# A nanobody against a Sel1 repeat protein

The starting design is a 122-residue nanobody that sits against the helices of a Sel1 repeat family protein from a Hyphomicrobiales bacterium.

Target: MHNLAVGASARDDGKADYALASKWYQEAASYGLADSQFNLGILSEHGLGVPTNLAEAYKWFALAAKNGDQEAAKRRELVKLEARSYRACRGRRGRQGLEG

Starting binder: QVQLQESGGGLVQAGGSLRLSCAASGNTDSILLTGWYRQAPGKEREFVASILINGRIYYADSVKGRFTISRDNAKNTVYLQMNSLKPEDTAVYYCAVLVMKGDPGYRARYYWGQGTQVTVSS

Structure prediction before any mutation:
């Protein structure tokens, strides 16, 4: 029985399932469950069911890593580099003539 | 459980091309994305390219315009076409898939291939 199991039939549709999954993961993450924090990081990184937000993904991976999740620590570092590159391309410097 | 088999690595001269393949087998349900990473001696593993289940594609800045990722769903295989190779592309290339299921206690998991060596000589 999956009391928090996502009604996400998670096949190839990729939309409704992840929005619902995000809701369930956010509830579990609020209780400090590192696996759910990791999952939210993944959803935020790739814009699945939530808007793409690399800073948010970094935050969730950092929380999961703080709770002992070594894979989240590795993912945090990967996203950290990605987030800096994304900011430089889209950021405030780009509005003045730097083509993002 | 998902098993990944990379192939297509080898030795190539600078400016040359290689095509890597990553074939997935086993329980391939719920694969959310397939990605390529690489690790050069003495360096941390770094992202190269990924393709999501919805078709979105991402590349690392260092490979944009030179590498192309593609997917053949019928064969559960993802390819990385690497053109205009440079010596700094020398690394072990790893295929990885991200699997996500909806169970409340289920954690998204990366499954990794064994890696295939790419060596670009100057």

Numbering runs sequentially along each chain, not by an antibody scheme. The binder's CDR3 covers target F38, N39, I42 and L43 and reaches the acidic D35 and D69. CDR1 and CDR2 meet target Y18, H46 and L48, while binder Y37 and Y110 hydrogen-bond to target R75.

All structures and binding outcomes here are computer predictions, not measurements. Each variant makes one or more swaps in the template, the best binder so far.

## CDR3 beside the acidic patch

Problem: What does R107→H do in CDR3?

Solution: Predicted affinity falls. The arginine packs against target F38 and forms salt bridges with D35 and D69. The variant has no reliable pose, but a shorter, mostly neutral histidine is probably a poor partner for those acids.

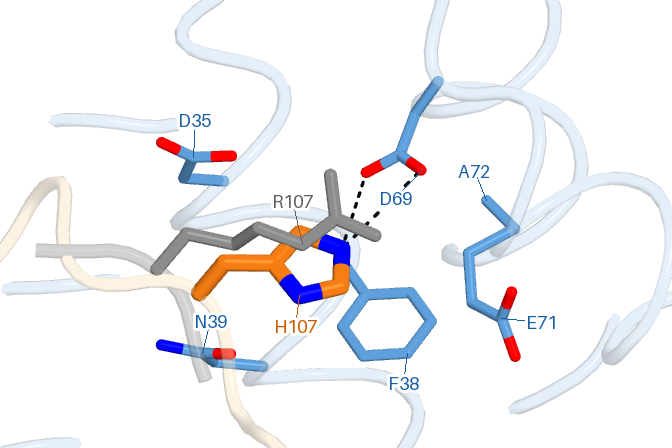
R107→H near target D35, F38 and D69, with the old side chain gray, the new one orange and target residues blue. These views use one predicted model apiece and draw its polar contacts as dashes; some don't hold up in repeat predictions, and the text doesn't count them.

Problem: How does the neighboring A108→V fare?

Solution: It lowers predicted affinity. The alanine rests on target F38, its backbone hydrogen-bonded to N39. Valine branches close to the backbone and may disturb that fit, though its placement is uncertain.

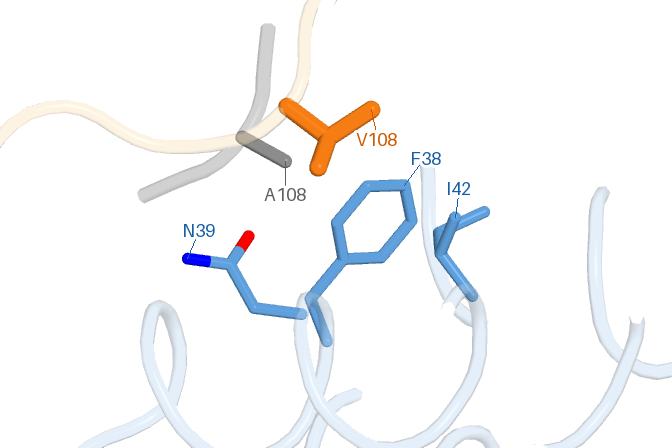
A108→V beside target F38, N39 and I42.

## Contacts across the three loops

Problem: What follows from L32→F in CDR1?

Solution: Predicted affinity holds about level, and the template stays. The leucine lies against target Y18. Without a dependable pose, it is unclear whether phenylalanine does the same.

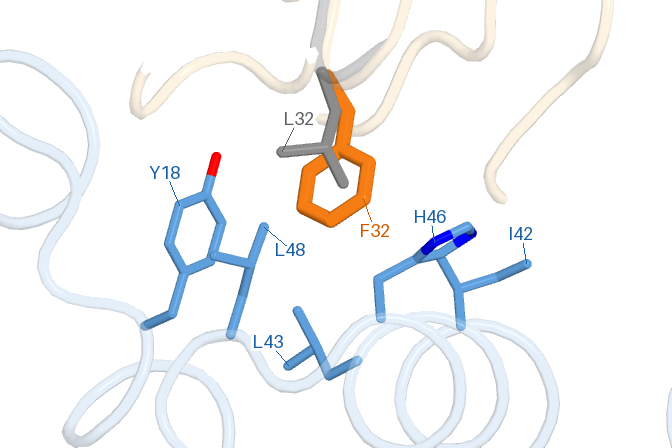
L32→F near target Y18, L43 and L48.

Problem: What about L33→F/L52→V, spanning CDR1 and CDR2?

Solution: Predicted affinity drops. Both leucines touch target H46, and binder L52 also meets target L48. Reshaping them may spoil this packing, but the pose is unresolved and neither swap can be blamed alone.

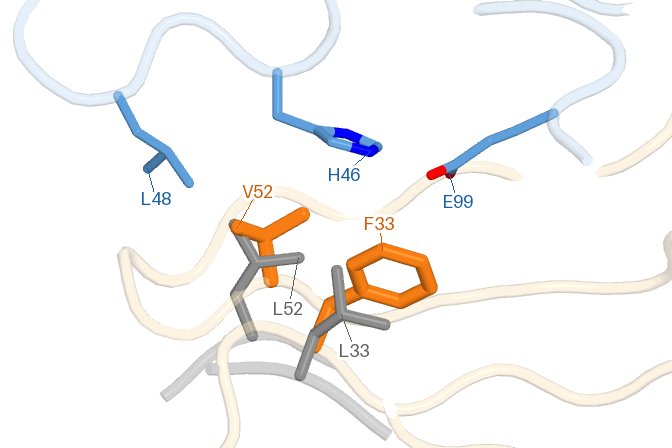
L33→F/L52→V around target H46 and L48.

Problem: Back in CDR3, what does A108→W do?

Solution: Predicted affinity is essentially unchanged, so alanine stays. Tryptophan keeps the backbone bond to target N39 and trades F38 for packing on S9, Y18, N39, I42 and L43. Binder L32, M100 and Y106 each lose a contact, which may cancel the gain. Size alone therefore seems not to explain the valine result.

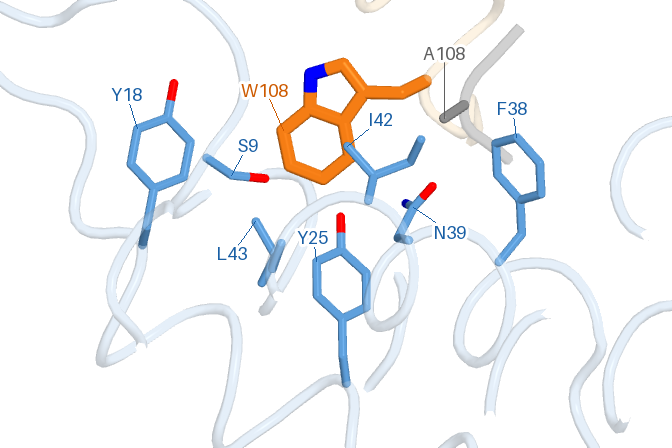
A108→W among target S9, Y18, N39, I42 and L43.

Problem: How does R107→F compare with the template?

Solution: Predicted affinity falls. No trustworthy pose emerges, but phenylalanine cannot replace the salt bridges to target D35 and D69. As with histidine, lost charge is the likely cause.

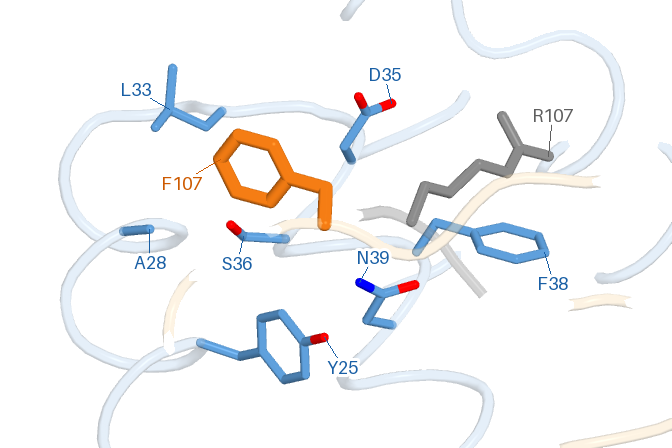
R107→F near target Y25, D35 and F38.

## CDR2 and the surface around target H46

Problem: What happens with L52→E in CDR2?

Solution: Predicted affinity barely moves, and the swap is not kept. In a shifted pose, glutamate hydrogen-bonds to target H46 but gives up leucine's contact with L48. Binder R56 and R107 gain polar contacts with target T52 and E71, respectively, so new bonds may simply offset lost packing.

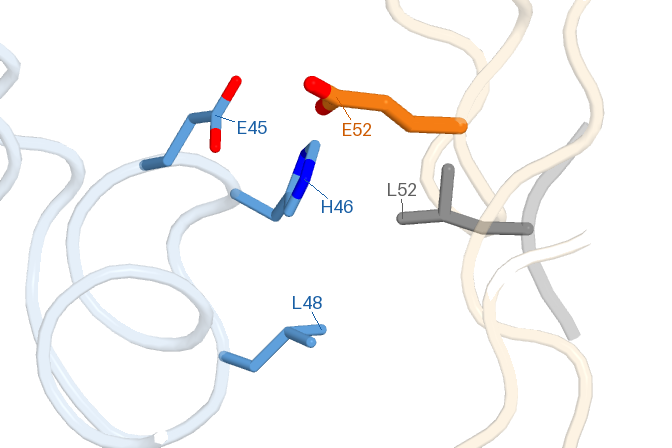
L52→E beside target E45, H46 and L48.

Problem: What does Y58→R do in the same loop?

Solution: Predicted affinity rises, and this variant becomes the template. Tyrosine only grazes target H46, whereas arginine forms a salt bridge with E82, plausibly putting an underused position to work. The pose also shifts, bringing the CDR3 backbone to target H2 and N3 and breaking the bond between binder Y106 and target N39.

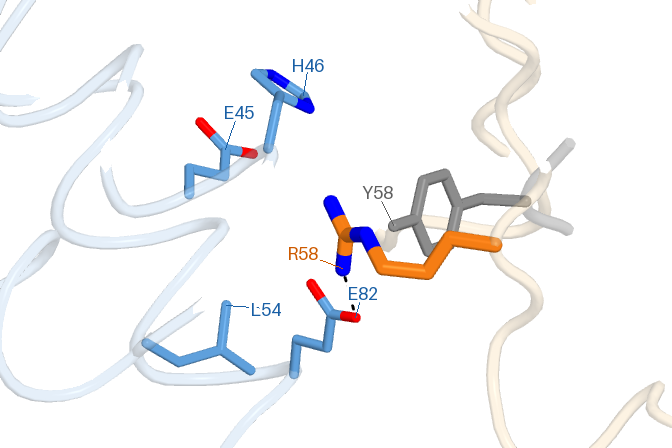
Y58→R near target E45, H46 and E82.

Problem: How does R56→S/Y110→R, in CDR2 and CDR3, fare?

Solution: Predicted affinity falls sharply. In the template, R56 hydrogen-bonds to the backbone of target H46 and G47, while Y110 packs on target I42 and R75 and bonds to H46 and R75. Serine may be too short, and arginine may repel target R75, but the variant cannot be placed reliably and the effects cannot be separated.

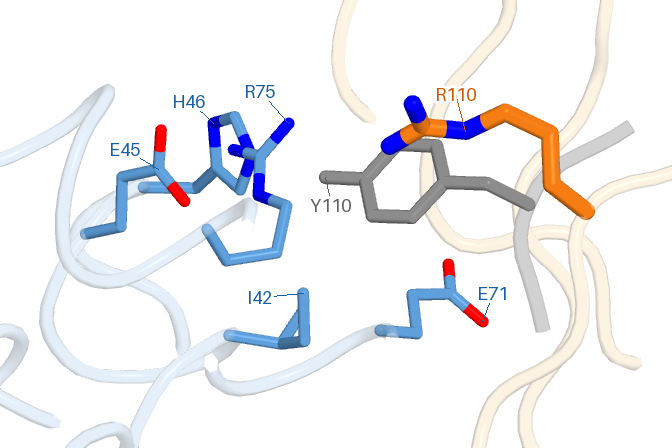
Y110→R near target I42, H46 and R75.

## Along CDR3

Problem: What comes of D103→N?

Solution: Predicted affinity stays about the same, as does the template. Aspartate just brushes target V6. With asparagine the pose shifts and the residue bonds to target Y25 through its backbone. CDR3 also gains contacts with target N39, I42 and L43 but loses H2 and N3, apparently an even trade, and the swap is dropped.

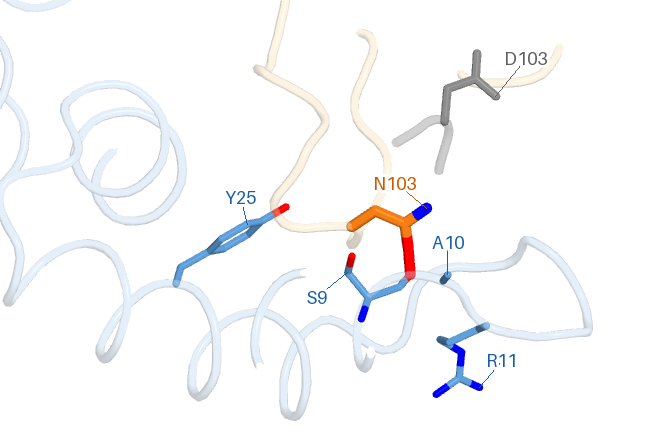
D103→N near target S9, R11 and Y25, with the old binder laid onto the new pose.

Problem: What does Y106→D/R107→K do?

Solution: It raises predicted affinity, and both swaps enter the template. Lysine retains the salt bridges to target D35 and D69 and the packing on F38. As the pose shifts, the backbone bond of binder position 106 moves from target H2 to N39, binder M100 settles onto target Y25 and L43, and binder G102 bonds to that same tyrosine. Better seating of the loop may explain the gain, though neither swap earns the credit alone.

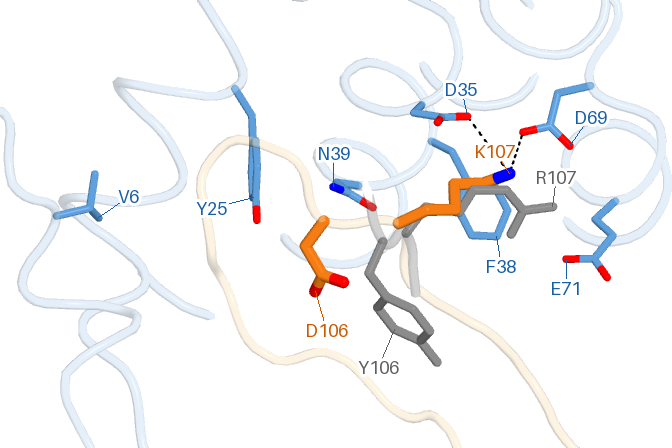
Y106→D/R107→K near target D35, F38, N39 and D69.

Problem: What is the effect of L98→V?

Solution: Predicted affinity drops steeply. Leucine packs against target I42, which the shorter valine hardly reaches. Binder R58 also loses a salt bridge to target E45, and binder M100 leaves target Y25, suggesting that this hydrophobic contact supports the wider interface.

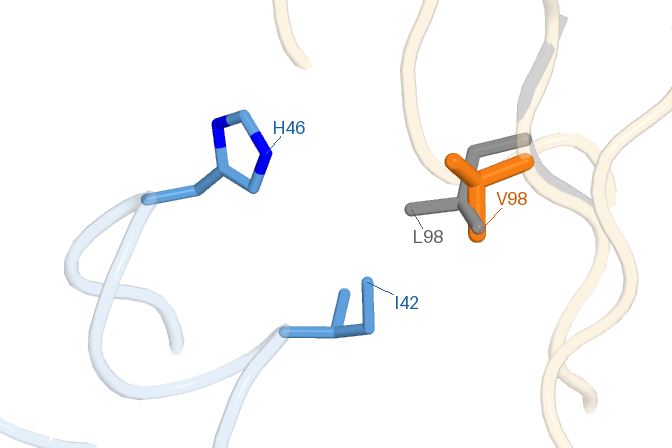
L98→V beside target I42 and H46.

Problem: How does G102→K turn out?

Solution: Predicted affinity falls. Glycine's backbone bond to target Y25 gives way to lysine packing on A10. Binder M100 loses target Y25 as well, and binder K107 loses its bridge to target D35. The loop may need glycine's flexibility here.

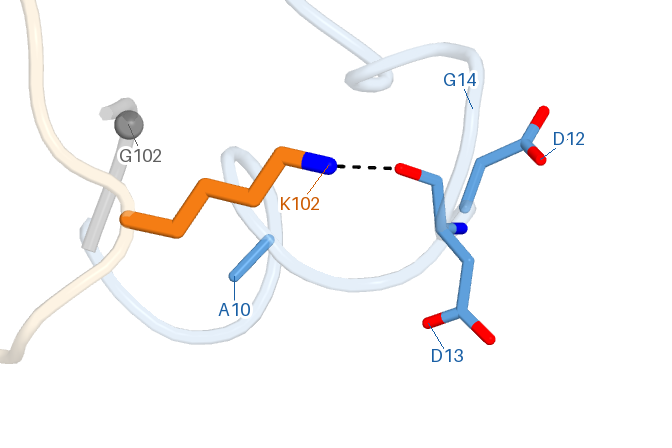
G102→K near target A10, D12 and D13, with the old binder laid onto the new pose.

Problem: What about D103→A/Y110→F?

Solution: There is a large fall in predicted affinity. Alanine keeps the backbone bond to target Y25 but loses the packing on S9. Phenylalanine still lies against target I42 and R75 but makes no hydrogen bonds to H46 or R75. The missing hydroxyl is a plausible cause, although the pair does not isolate it.

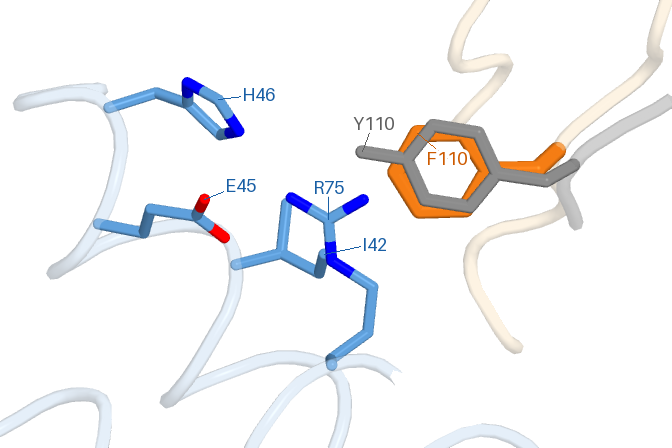
Y110→F among target I42, H46 and R75.

## The CDR1 edge and the CDR3 face

Problem: What does L32→E do in CDR1?

Solution: Predicted affinity rises, and the swap joins the template. Leucine touches target Y18 and L48. Glutamate gives up the latter but stays against target Y18 and adds a hydrogen bond to it. A carboxylate can accept a bond from a tyrosine hydroxyl, which may explain why it helps where phenylalanine makes no difference.

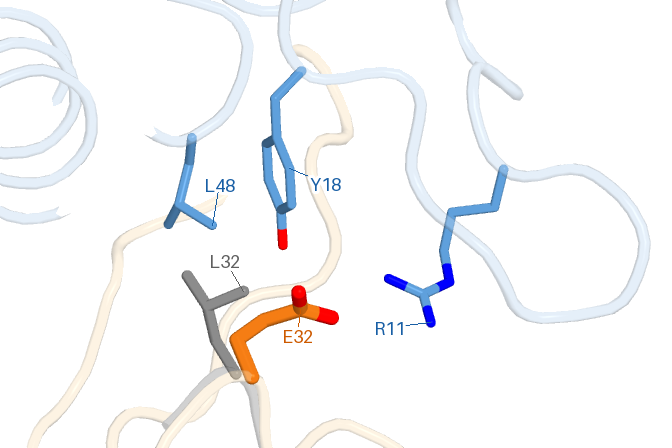
L32→E near target R11, Y18 and L48.

Problem: How does D103→P/K107→G fare in CDR3?

Solution: Predicted affinity plunges, and no pose is convincing. Glycine removes the side chain that pairs with target D35 and D69, while proline may distort the backbone that bonds to target Y25. Either or both could be responsible.

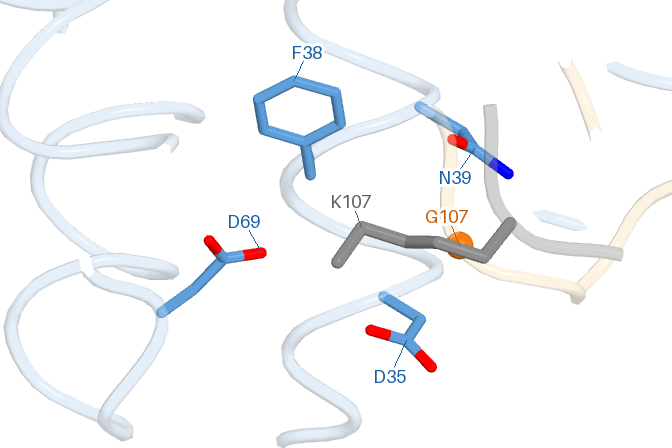
K107→G beside target D35, F38 and D69.

Problem: What results from Y110→S?

Solution: Predicted affinity falls a long way. Serine only skims target E71 and R75, losing tyrosine's packing on I42 and its bonds to H46 and R75. A new salt bridge from binder D103 to target R11 does not make up for it.

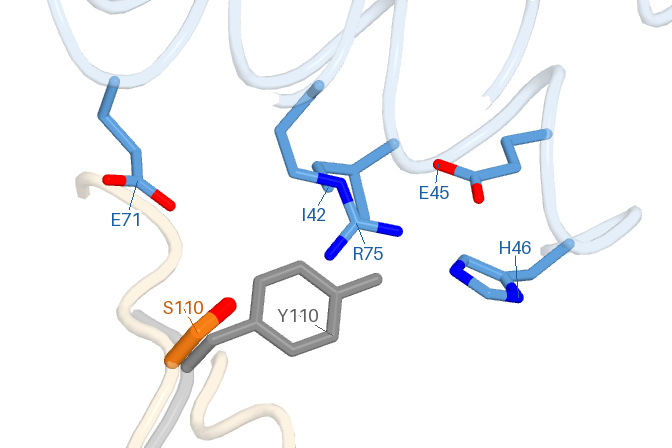
Y110→S near target I42, H46, E71 and R75.

## The whole interface

The best design carries L32→E/Y58→R/Y106→D/R107→K, and its predicted affinity is far above that of the start.

Final binder: QVQLQESGGGLVQAGGSLRLSCAASGNTDSIELTGWYRQAPGKEREFVASILINGRIRYADSVKGRFTISRDNAKNTVYLQMNSLKPEDTAVYYCAVLVMKGDPGDKARYYWGQGTQVTVSS

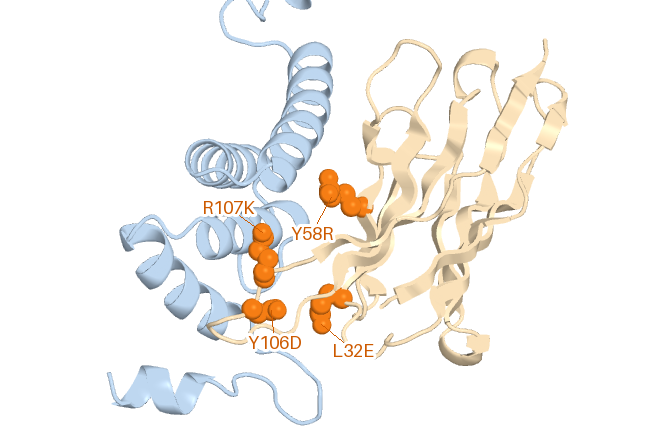
The final complex, with the target pale blue, the binder pale orange and the side chains that differ from the start as orange spheres.

At the center, the predictions favor hydrophobic cover for target I42: a full-length leucine at binder position 98, and a tyrosine at 110 that also bonds to target H46 and R75. Binder M100 and A108 extend this packing, while the backbones of D106 and A108 hold target N39.

Around that center, they favor matched polar partners. These are lysine or arginine at binder 107 for target D35 and D69, arginine at binder 58 for target E45 and E82, and glutamate at binder 32 for target Y18.

In the binder, they argue against removing the charge at 107, shortening 98 or 110, placing lysine at 102 or valine at 108, and combining L33→F with L52→V. Extra aromatic bulk at 32 or 108 brings no predicted gain.